Swapping side chains on a minibinder for a Clostridia eL8/eL30-family protein

The target is a ribosomal protein eL8/eL30/eS12/Gadd45 domain-containing protein from a Clostridia bacterium, possibly just one domain of it: MIKQLWSNYENNLLKSPLKKIEALIGFATKAGKVVSGDQAVKAKLRHGTVRLLILAEDASQEITEYYCFKGLELGIPVIVSGTKLELGLAAGKSQRAVIGIMDKGFASSILKQVRENVVMD

The starting design is a 78-residue minibinder: DKEIAFSVLSIFFRLLKKLEKKAKKNGDEDAEELIKEFKELFEELIEIVMKAEDDEDFDKEQVKKRLKEAFKIVRKFQ

Co-folded model of the target and the binder:
Amino acid sequence: MIKQLWSNYENNLLKSPLKKIEALIGFATKAGKVVSGDQAVKAKLRHGTVRLLILAEDASQEITEYYCFKGLELGIPVIVSGTKLELGLAAGKSQRAVIGIMDKGFASSILKQVRENVVMD
Amino acid sequence: DKEIAFSVLSIFFRLLKKLEKKAKKNGDEDAEELIKEFKELFEELIEIVMKAEDDEDFDKEQVKKRLKEAFKIVRKFQ
Repeated sequence: MIKQLWSNYENNLLKSPLKKIEALIGFATKAGKVVSGDQAVKAKLRHGTVRLLILAEDASQEITEYYCFKGLELGIPVIVSGTKLELGLAAGKSQRAVIGIMDKGFASSILKQVRENVVMD
Repeated sequence: DKEIAFSVLSIFFRLLKKLEKKAKKNGDEDAEELIKEFKELFEELIEIVMKAEDDEDFDKEQVKKRLKEAFKIVRKFQ
């Protein structure tokens, strides 16, 4: 069982789902439902408006650790997808290590894409 | 909650891949032992999540403990 889960995670999380997720981030950005950057995301987390956290693959360990625990504490899902350059581009910004999605609909759509790219059989 | 459990597992996996990449470049036997410890934490985390699947809730405190240990290992690669 653990070997199978390990293999599934390696095979599916190493696939690049970015095109679909990047498009959804772009739509959320156009709708004004994205916050990006460490300081801005922290501010929105305090207000309880963030529904999904997205971390860059090349985010620092400090950033990754902080948002991993913060998401667990606040009950906010956290995913890792894309480089800082790719996430920044999707949010209409320069490099971004972290993005917050402030809308349940967009957050659910992105999470569905992540789950569909992970084969659990 | 399944979404939170999945997010924690995916972060753990990404950290493991980063550590494996660093250990491969260094070729350090101490790094290989730390990778083994990290994998054991990951297996324990999977068991915690899988046990809770039917009950919907998993033990967040046990997950936090494993995550704290995992990040301690990550810091040793510094």

The site includes a target helix bearing Q61, E65, C68, F69 and L72, a strand from V78 to V80, and a helix bearing L111, V114 and R115. Binder helix 1 lies along the strand, helix 2 meets the target's N-terminal region, and helix 3 rests against the helix containing target F69. Every structure and binding verdict here comes from computation rather than experiment.

Each trial makes swaps in the parent sequence, meaning the best design so far. From here on, residues belong to the binder unless marked as the target's.

1. Would you keep the K39M+R75Y+Q78S variant or drop it? Drop it; predicted binding suffers badly. The variant has no reliable placement on the target. In the parent sequence, K39 lies against target W6, R75 forms a salt bridge with target E65, and Q78 hydrogen-bonds to target Q61. Tyrosine lacks arginine's charge and serine lacks glutamine's reach, so the end of helix 3 may lose its anchoring.

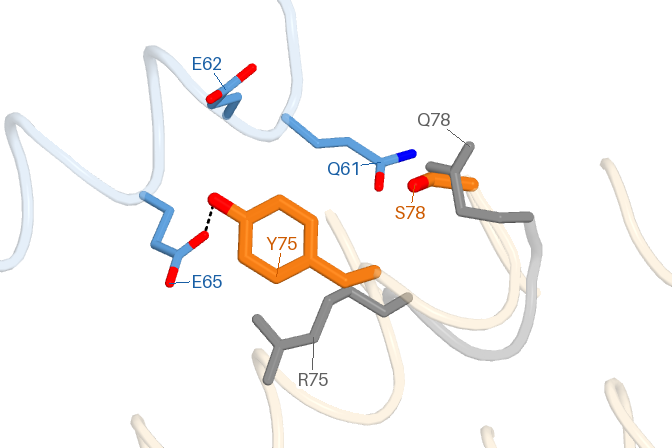
R75Y+Q78S, with old side chains in gray, new ones in orange, and target Q61, E62 and E65 in blue. Each close-up shows one of several predicted models, with close polar atoms joined by dashes; the text counts only contacts that most of the models share.

2. Does the F13Y+L16W+M50F variant still hold onto the target as well as before? Yes, about as well in the prediction, so the parent sequence stays. Y13 adds a hydrogen bond to target E10 and trades target Y9 and L14 for target W6. W16 still meets target W6, and F50 target L5. Larger rings facing this region seem to offer little net gain.

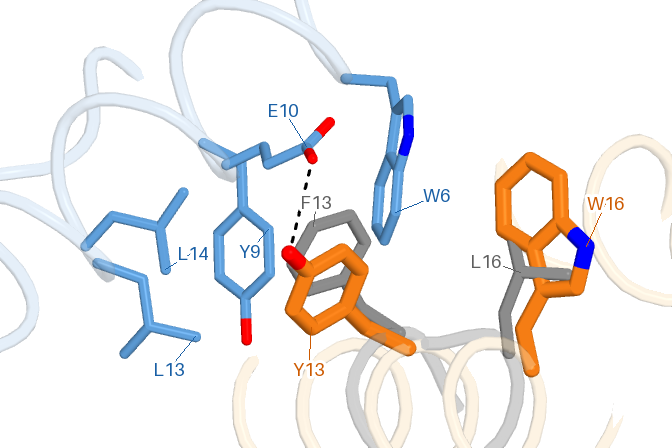
F13Y+L16W beside target W6, Y9, E10, L13 and L14.

3. True or false: with F13S+K64Y, the binder no longer binds as well as the parent sequence. False; modelled binding is about level, and the swaps are not carried forward. Serine gives up F13's packing against target Y9, E10, L13 and L14, while Y64 reaches target F69 as well as L72. Either that gain offsets the loss, or F13 contributes less than its contacts suggest.

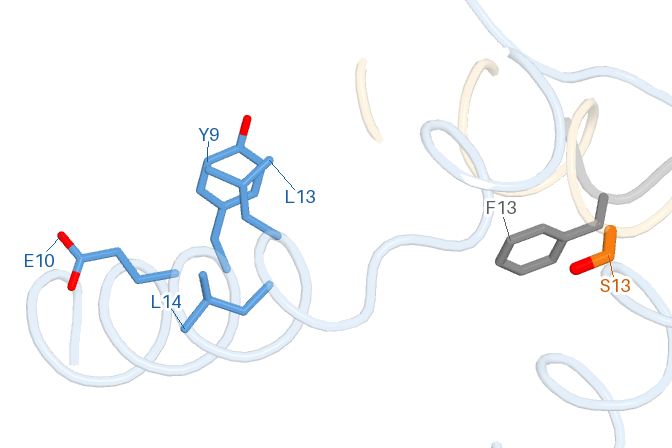
F13S with target Y9, E10, L13 and L14.

4. Would you keep or drop L16F+K64E? Either way; predicted binding hardly shifts, and the parent sequence stands. F16 takes over leucine's contact with target W6, and E64 lies against target F69 and L72. Elsewhere, E20 comes close to the like-charged target E10. Tolerance of a charge reversal suggests that position 64 packs mainly through its side-chain carbons.

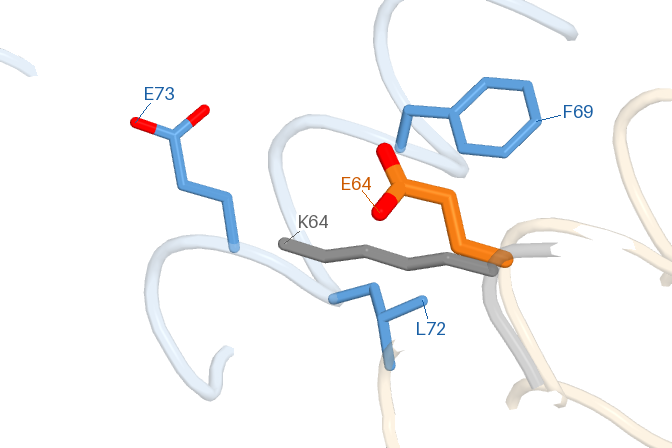
K64E near target F69, L72 and E73.

5. Does M50F+V63K+L67I hold on as well as before? No, it is predicted to hold far less well, and no dependable complex emerges. In the parent sequence, V63 touches target L72, and L67 sits against target C68 and F69. M50F is tolerated in trial 2, so suspicion falls on helix 3: lysine brings charge to a nonpolar patch, and isoleucine's branch near the backbone may fit poorly.

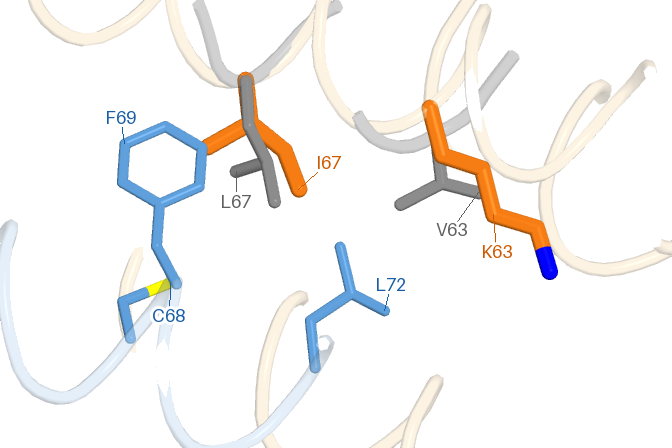
V63K+L67I with target C68, F69 and L72.

6. True or false: L16M+F58E+K68T binds less well than the parent sequence. True; computed binding weakens. M16 keeps the contact with target W6, but E58 in the loop lets go of target L72, and the shorter T68 only grazes target F69. Thinner cover over these hydrophobic residues may explain the decline, which comes despite a new salt bridge from R14 to target E57.

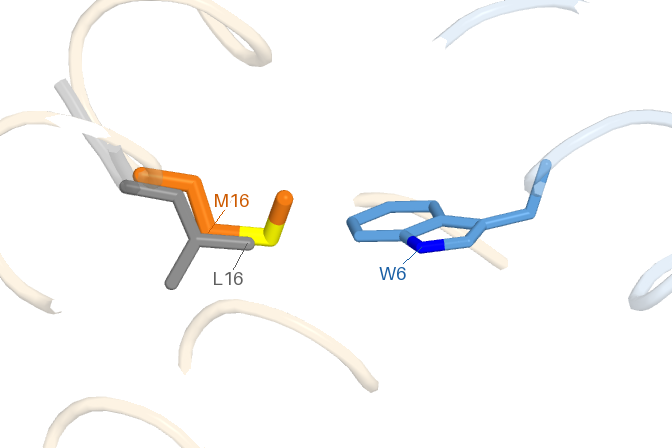
L16M next to target W6.

7. Is F6I+F42P one to keep or to drop? Drop it; expected binding suffers. I6 retains target Y9 but loses target V114 and V118, while P42 still meets target W6. The binder shifts, and S7 no longer nestles against target P77 and V78. Proline lacks the backbone NH that a helix uses for hydrogen bonding, so distortion of helix 2 is a plausible cause.

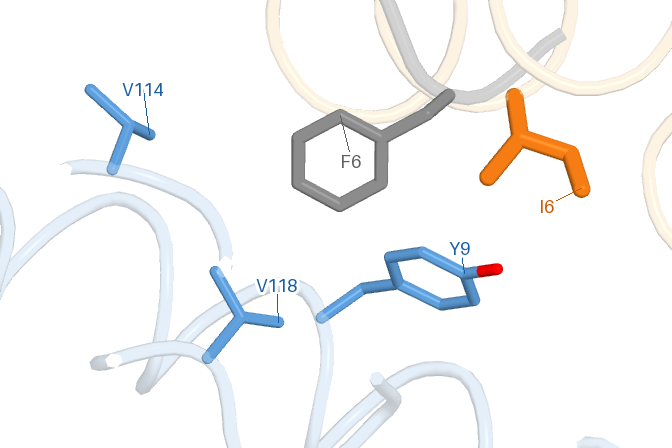
F6I with target Y9, V114 and V118.

8. Does F6Y+E47D still hold onto the target as well? Yes, about as well by prediction, leaving the parent sequence in place. Y6 stays against target V114 and V118 but leaves target Y9, and the shorter D47 loses target I2. Other helix 1 contacts with target Y9, L13 and L14 also lapse, suggesting that this N-terminal packing is partly dispensable.

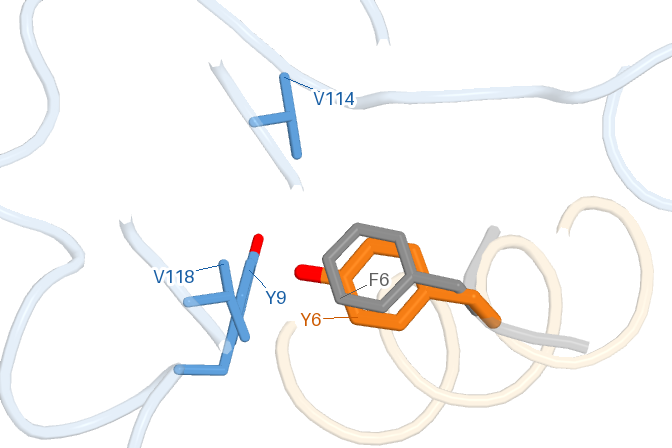
F6Y alongside target Y9, V114 and V118.

9. True or false: with L16F+F42N+L67A, binding falls below that of the parent sequence. False; the prediction is much the same, and nothing is adopted. F16 and N42 both maintain contact with target W6. A67 keeps target F69 but loses target C68, while I4 picks up target L72. In this combination, neither position 42 nor 67 seems to need a large hydrophobic side chain.

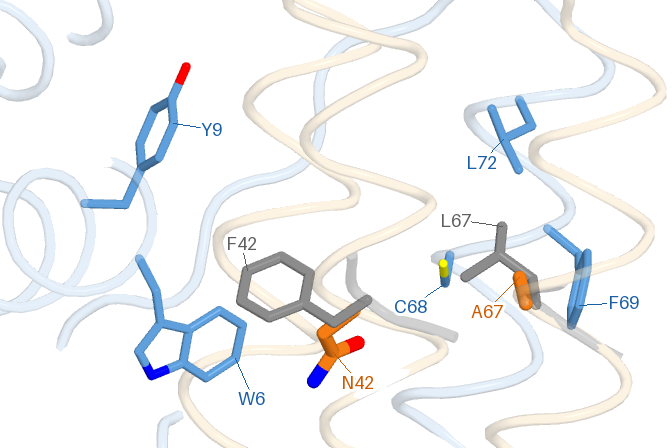
F42N+L67A with target W6, Y9, C68, F69 and L72.

10. Would you keep I11A+F42P+K68Y? Drop it; modelled binding falls sharply, with no trustworthy bound arrangement. In the parent sequence, I11 fits against target C68 and V78, F42 against target W6, and K68 against target F69. Alanine may leave a hollow between the target's helix and strand while proline strains helix 2, though the bulky Y68 could also contribute.

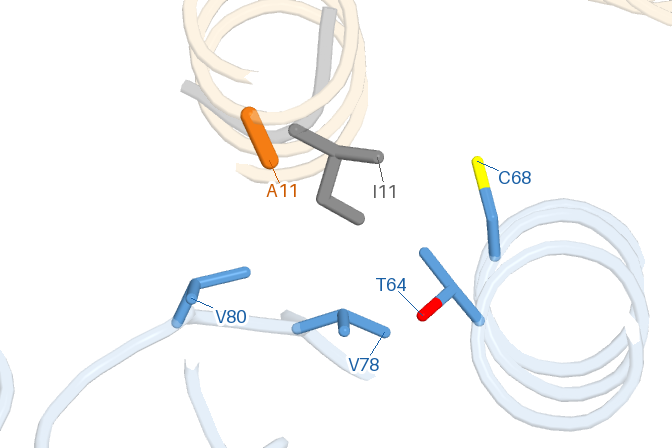
I11A, overlaid on the parent sequence's pose, with target T64, C68, V78 and V80.

11. Does I11R+K18L+E43L hold on as well as before? No, its predicted hold is much weaker, and its position is uncertain. Arginine puts a long, charged side chain where I11 meets the nonpolar target C68 and V78, a likely mismatch. Leucine also cannot reproduce K18's hydrogen bond to the backbone of target E57, and E43L alters a neighbor of target I2.

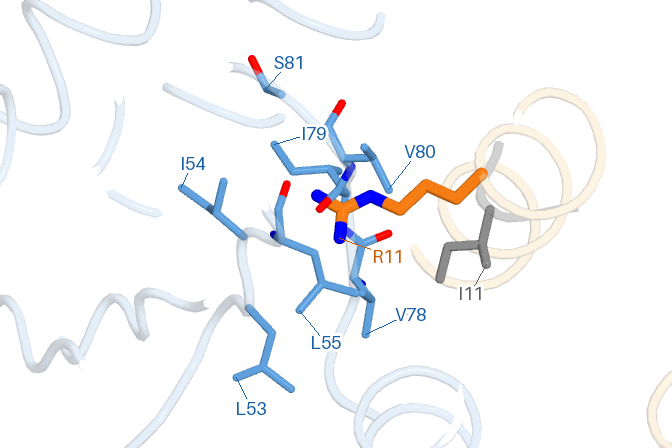
I11R, overlaid on the parent sequence's pose, with target L53 to L55 and V78 to S81.

12. True or false: with F6I+S10N, the binder no longer binds as well as the parent sequence. False; it is predicted to bind better, and both swaps are carried forward. Where S10 simply touches target L13, N10 hydrogen-bonds to target Y9 and the backbone of target V80, and lies against target I79 and V114. I6 meets target V114 and R115. Asparagine's amide suits a strand's exposed backbone and plausibly drives the gain, although it is not tested alone.

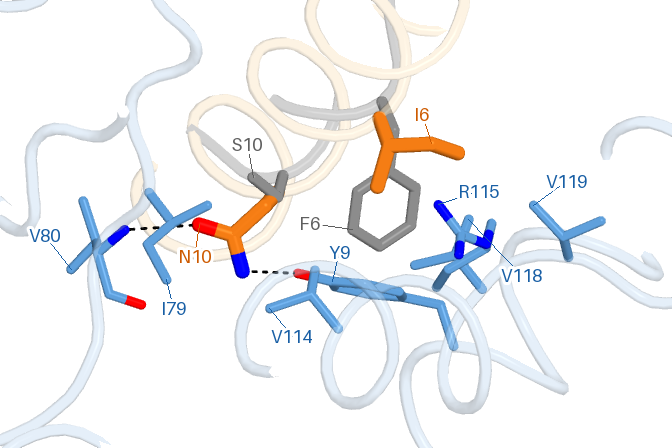
F6I+S10N among target Y9, I79, V80, V114 and R115.

13. Would you keep or drop E3I+V63L+V74S? Drop it; computed binding suffers. I3 preserves the packing against target P77 and L111, and S74 hydrogen-bonds to target Q61, but L63 loses target L72. Away from the swaps, N10 loses target I79 and its bond to the backbone of target V80. A looser fit along the strand may outweigh the new hydrogen bonding.

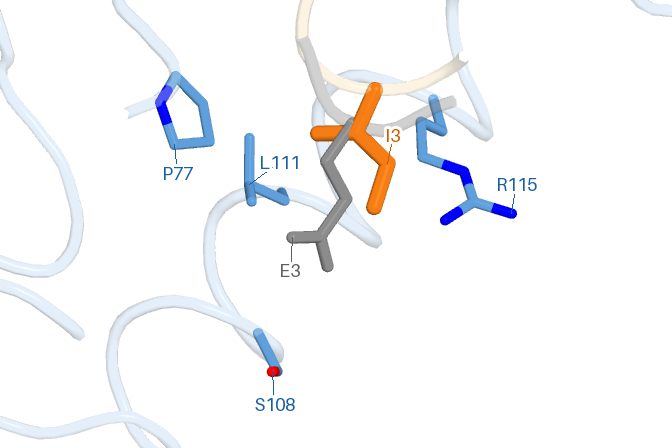
E3I near target P77, S108, L111 and R115.

14. Does K17P+K18H still hold onto the target as well? No, it is expected to hold far less well, and no convincing complex forms. In the parent sequence, K17 makes a salt bridge with target E10, whereas K18 only brushes target E57 and A59. Proline removes that charge pair and may also bend helix 1, which carries much of the interface.

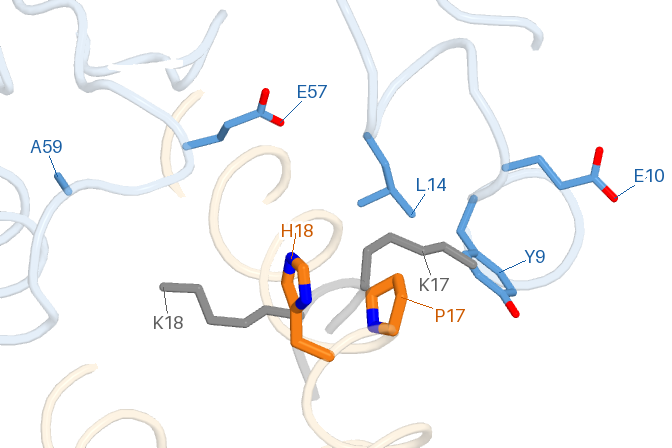
K17P+K18H with target E10, L14, E57 and A59.

15. True or false: V8F+I11V+R14K binds less well than the parent sequence. False; modelled binding improves, and this becomes the parent sequence. V8 has no lasting target contact, but F8 reaches target C68, L72 and V78. V11 retains target C68 and V78 and adds target I79 and V80. K14 stays against target V80 and forms a salt bridge with target E57. Fuller hydrophobic packing and the charge pair probably help, but the credit cannot be divided.

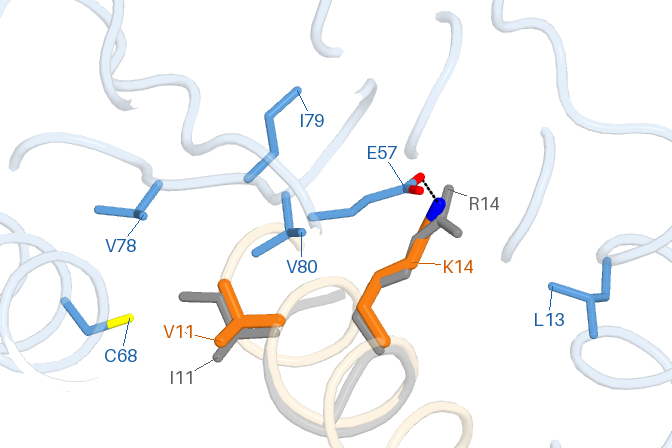
I11V+R14K with target E57, C68, V78, I79 and V80.

16. Is I6Y+I46Q+K64D one to keep or to drop? Keep it; predicted binding improves, and these swaps join the parent sequence. Y6 meets target R115 as I6 does, and D64 keeps target F69 and L72. Q46 leaves target I2 and L5 and just skims target D121. Elsewhere, L67 gains target C68, while some packing disappears, including that of V11 against target V80. These contacts do not clearly explain the improvement.

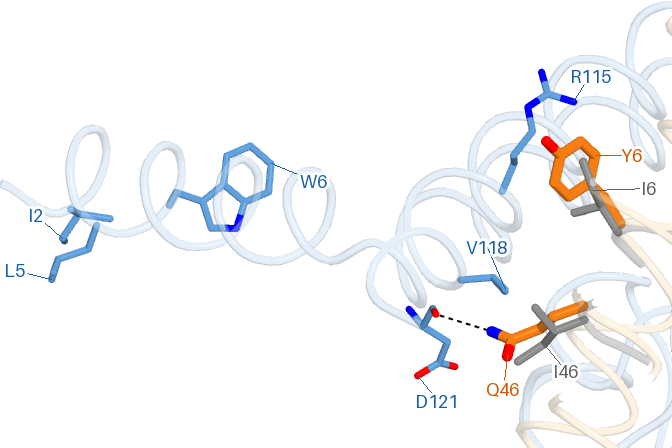
I6Y+I46Q with target I2, L5, R115 and D121.

17. Does S7A+A52V+V74M hold on as well as before? No, its computed hold is far poorer, with no settled placement. In the parent sequence, S7 tucks against target P77 and V78 and hydrogen-bonds to the latter's backbone. Alanine lacks the hydroxyl for that bond, which may be decisive. A52 has no regular target partner, but methionine could crowd the spot where V74 meets target Q61.

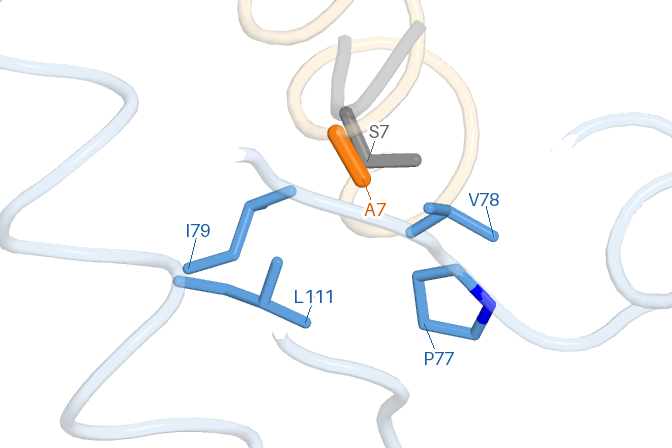
S7A, overlaid on the parent sequence's pose, with target P77, V78, I79 and L111.

18. True or false: with K2L+S7A+V74M, binding falls below that of the parent sequence. True, and by a wide predicted margin; again the binder cannot be placed reliably. K2, like A52, makes no consistent target contact, so the swaps shared with trial 17 are the likely cause. Losing S7's bond to target V78 is an appealing explanation, but S7A is never separated from V74M.

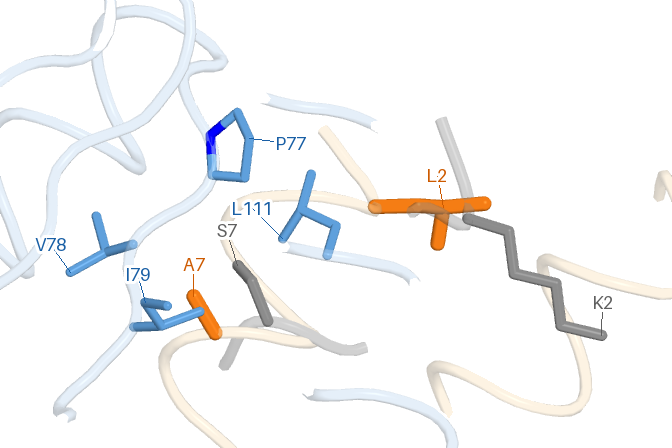
K2L+S7A, overlaid on the parent sequence's pose, beside target P77, V78, I79 and L111.

19. Would you keep the I4P+F58H+F71I variant or drop it? Drop it; expected binding suffers severely, leaving no credible bound structure. In the parent sequence, I4 touches target G75 and P77, F58 touches target L72, and F71 spreads across target T64, E65, C68 and F69. Proline may disturb helix 1, histidine is more polar than phenylalanine, and isoleucine covers less surface than a ring. Any of these could contribute.

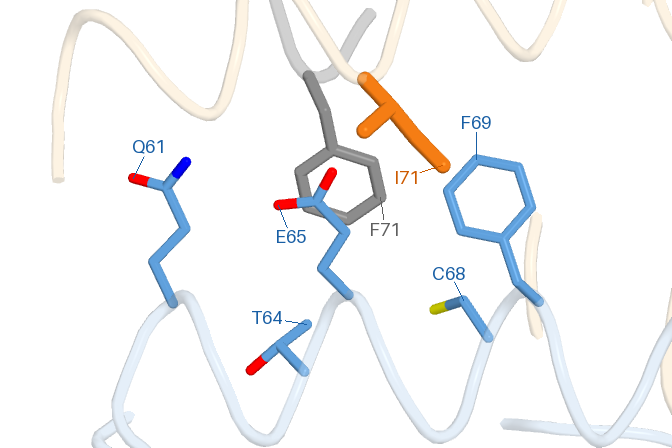
F71I with target Q61, T64, E65, C68 and F69.

The best design comes from trial 16 and is predicted to bind far better than the start, with a confidently modelled interface. It carries F6Y+V8F+S10N+I11V+R14K+I46Q+K64D.

Its sequence is: DKEIAYSFLNVFFKLLKKLEKKAKKNGDEDAEELIKEFKELFEELQEIVMKAEDDEDFDKEQVDKRLKEAFKIVRKFQ

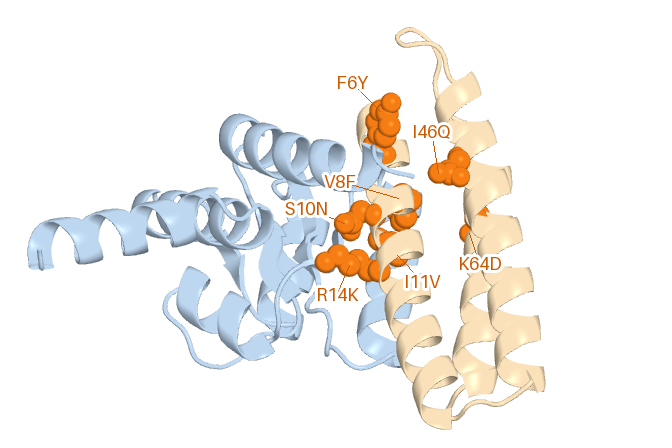
The whole final complex, with the target in pale blue, the binder in pale orange, and side chains that differ from the start as orange spheres.

What does this target want from a binder? Because the swaps come in groups, the role of each position is an inference. The predictions favor an unbroken helix 1 with small polar side chains that hydrogen-bond to the strand's backbone: S7 to target V78, and N10 to target V80. Beside them, they favor hydrophobic packing against target C68 and V78, from an aromatic ring at position 8 and valine or isoleucine at 11. A positive side chain at 14 pairs with target E57.

Along the neighboring target helix, the favored designs keep F58 and V63 against target L72, K68 and the broad F71 ring against target F69, and a compact V74 by target Q61. R75 and Q78 supply polar partners for target E65 and Q61. There is more freedom at positions 6 and 64, and at 13 and 16, which begin facing the target's N-terminal region.

The predictions argue against proline in the helices, charge at the hydrophobic positions 11, 58 and 63, shrinking position 11 to alanine, and giving up the S7 hydroxyl, the F71 ring or the polar pairings at the end of helix 3.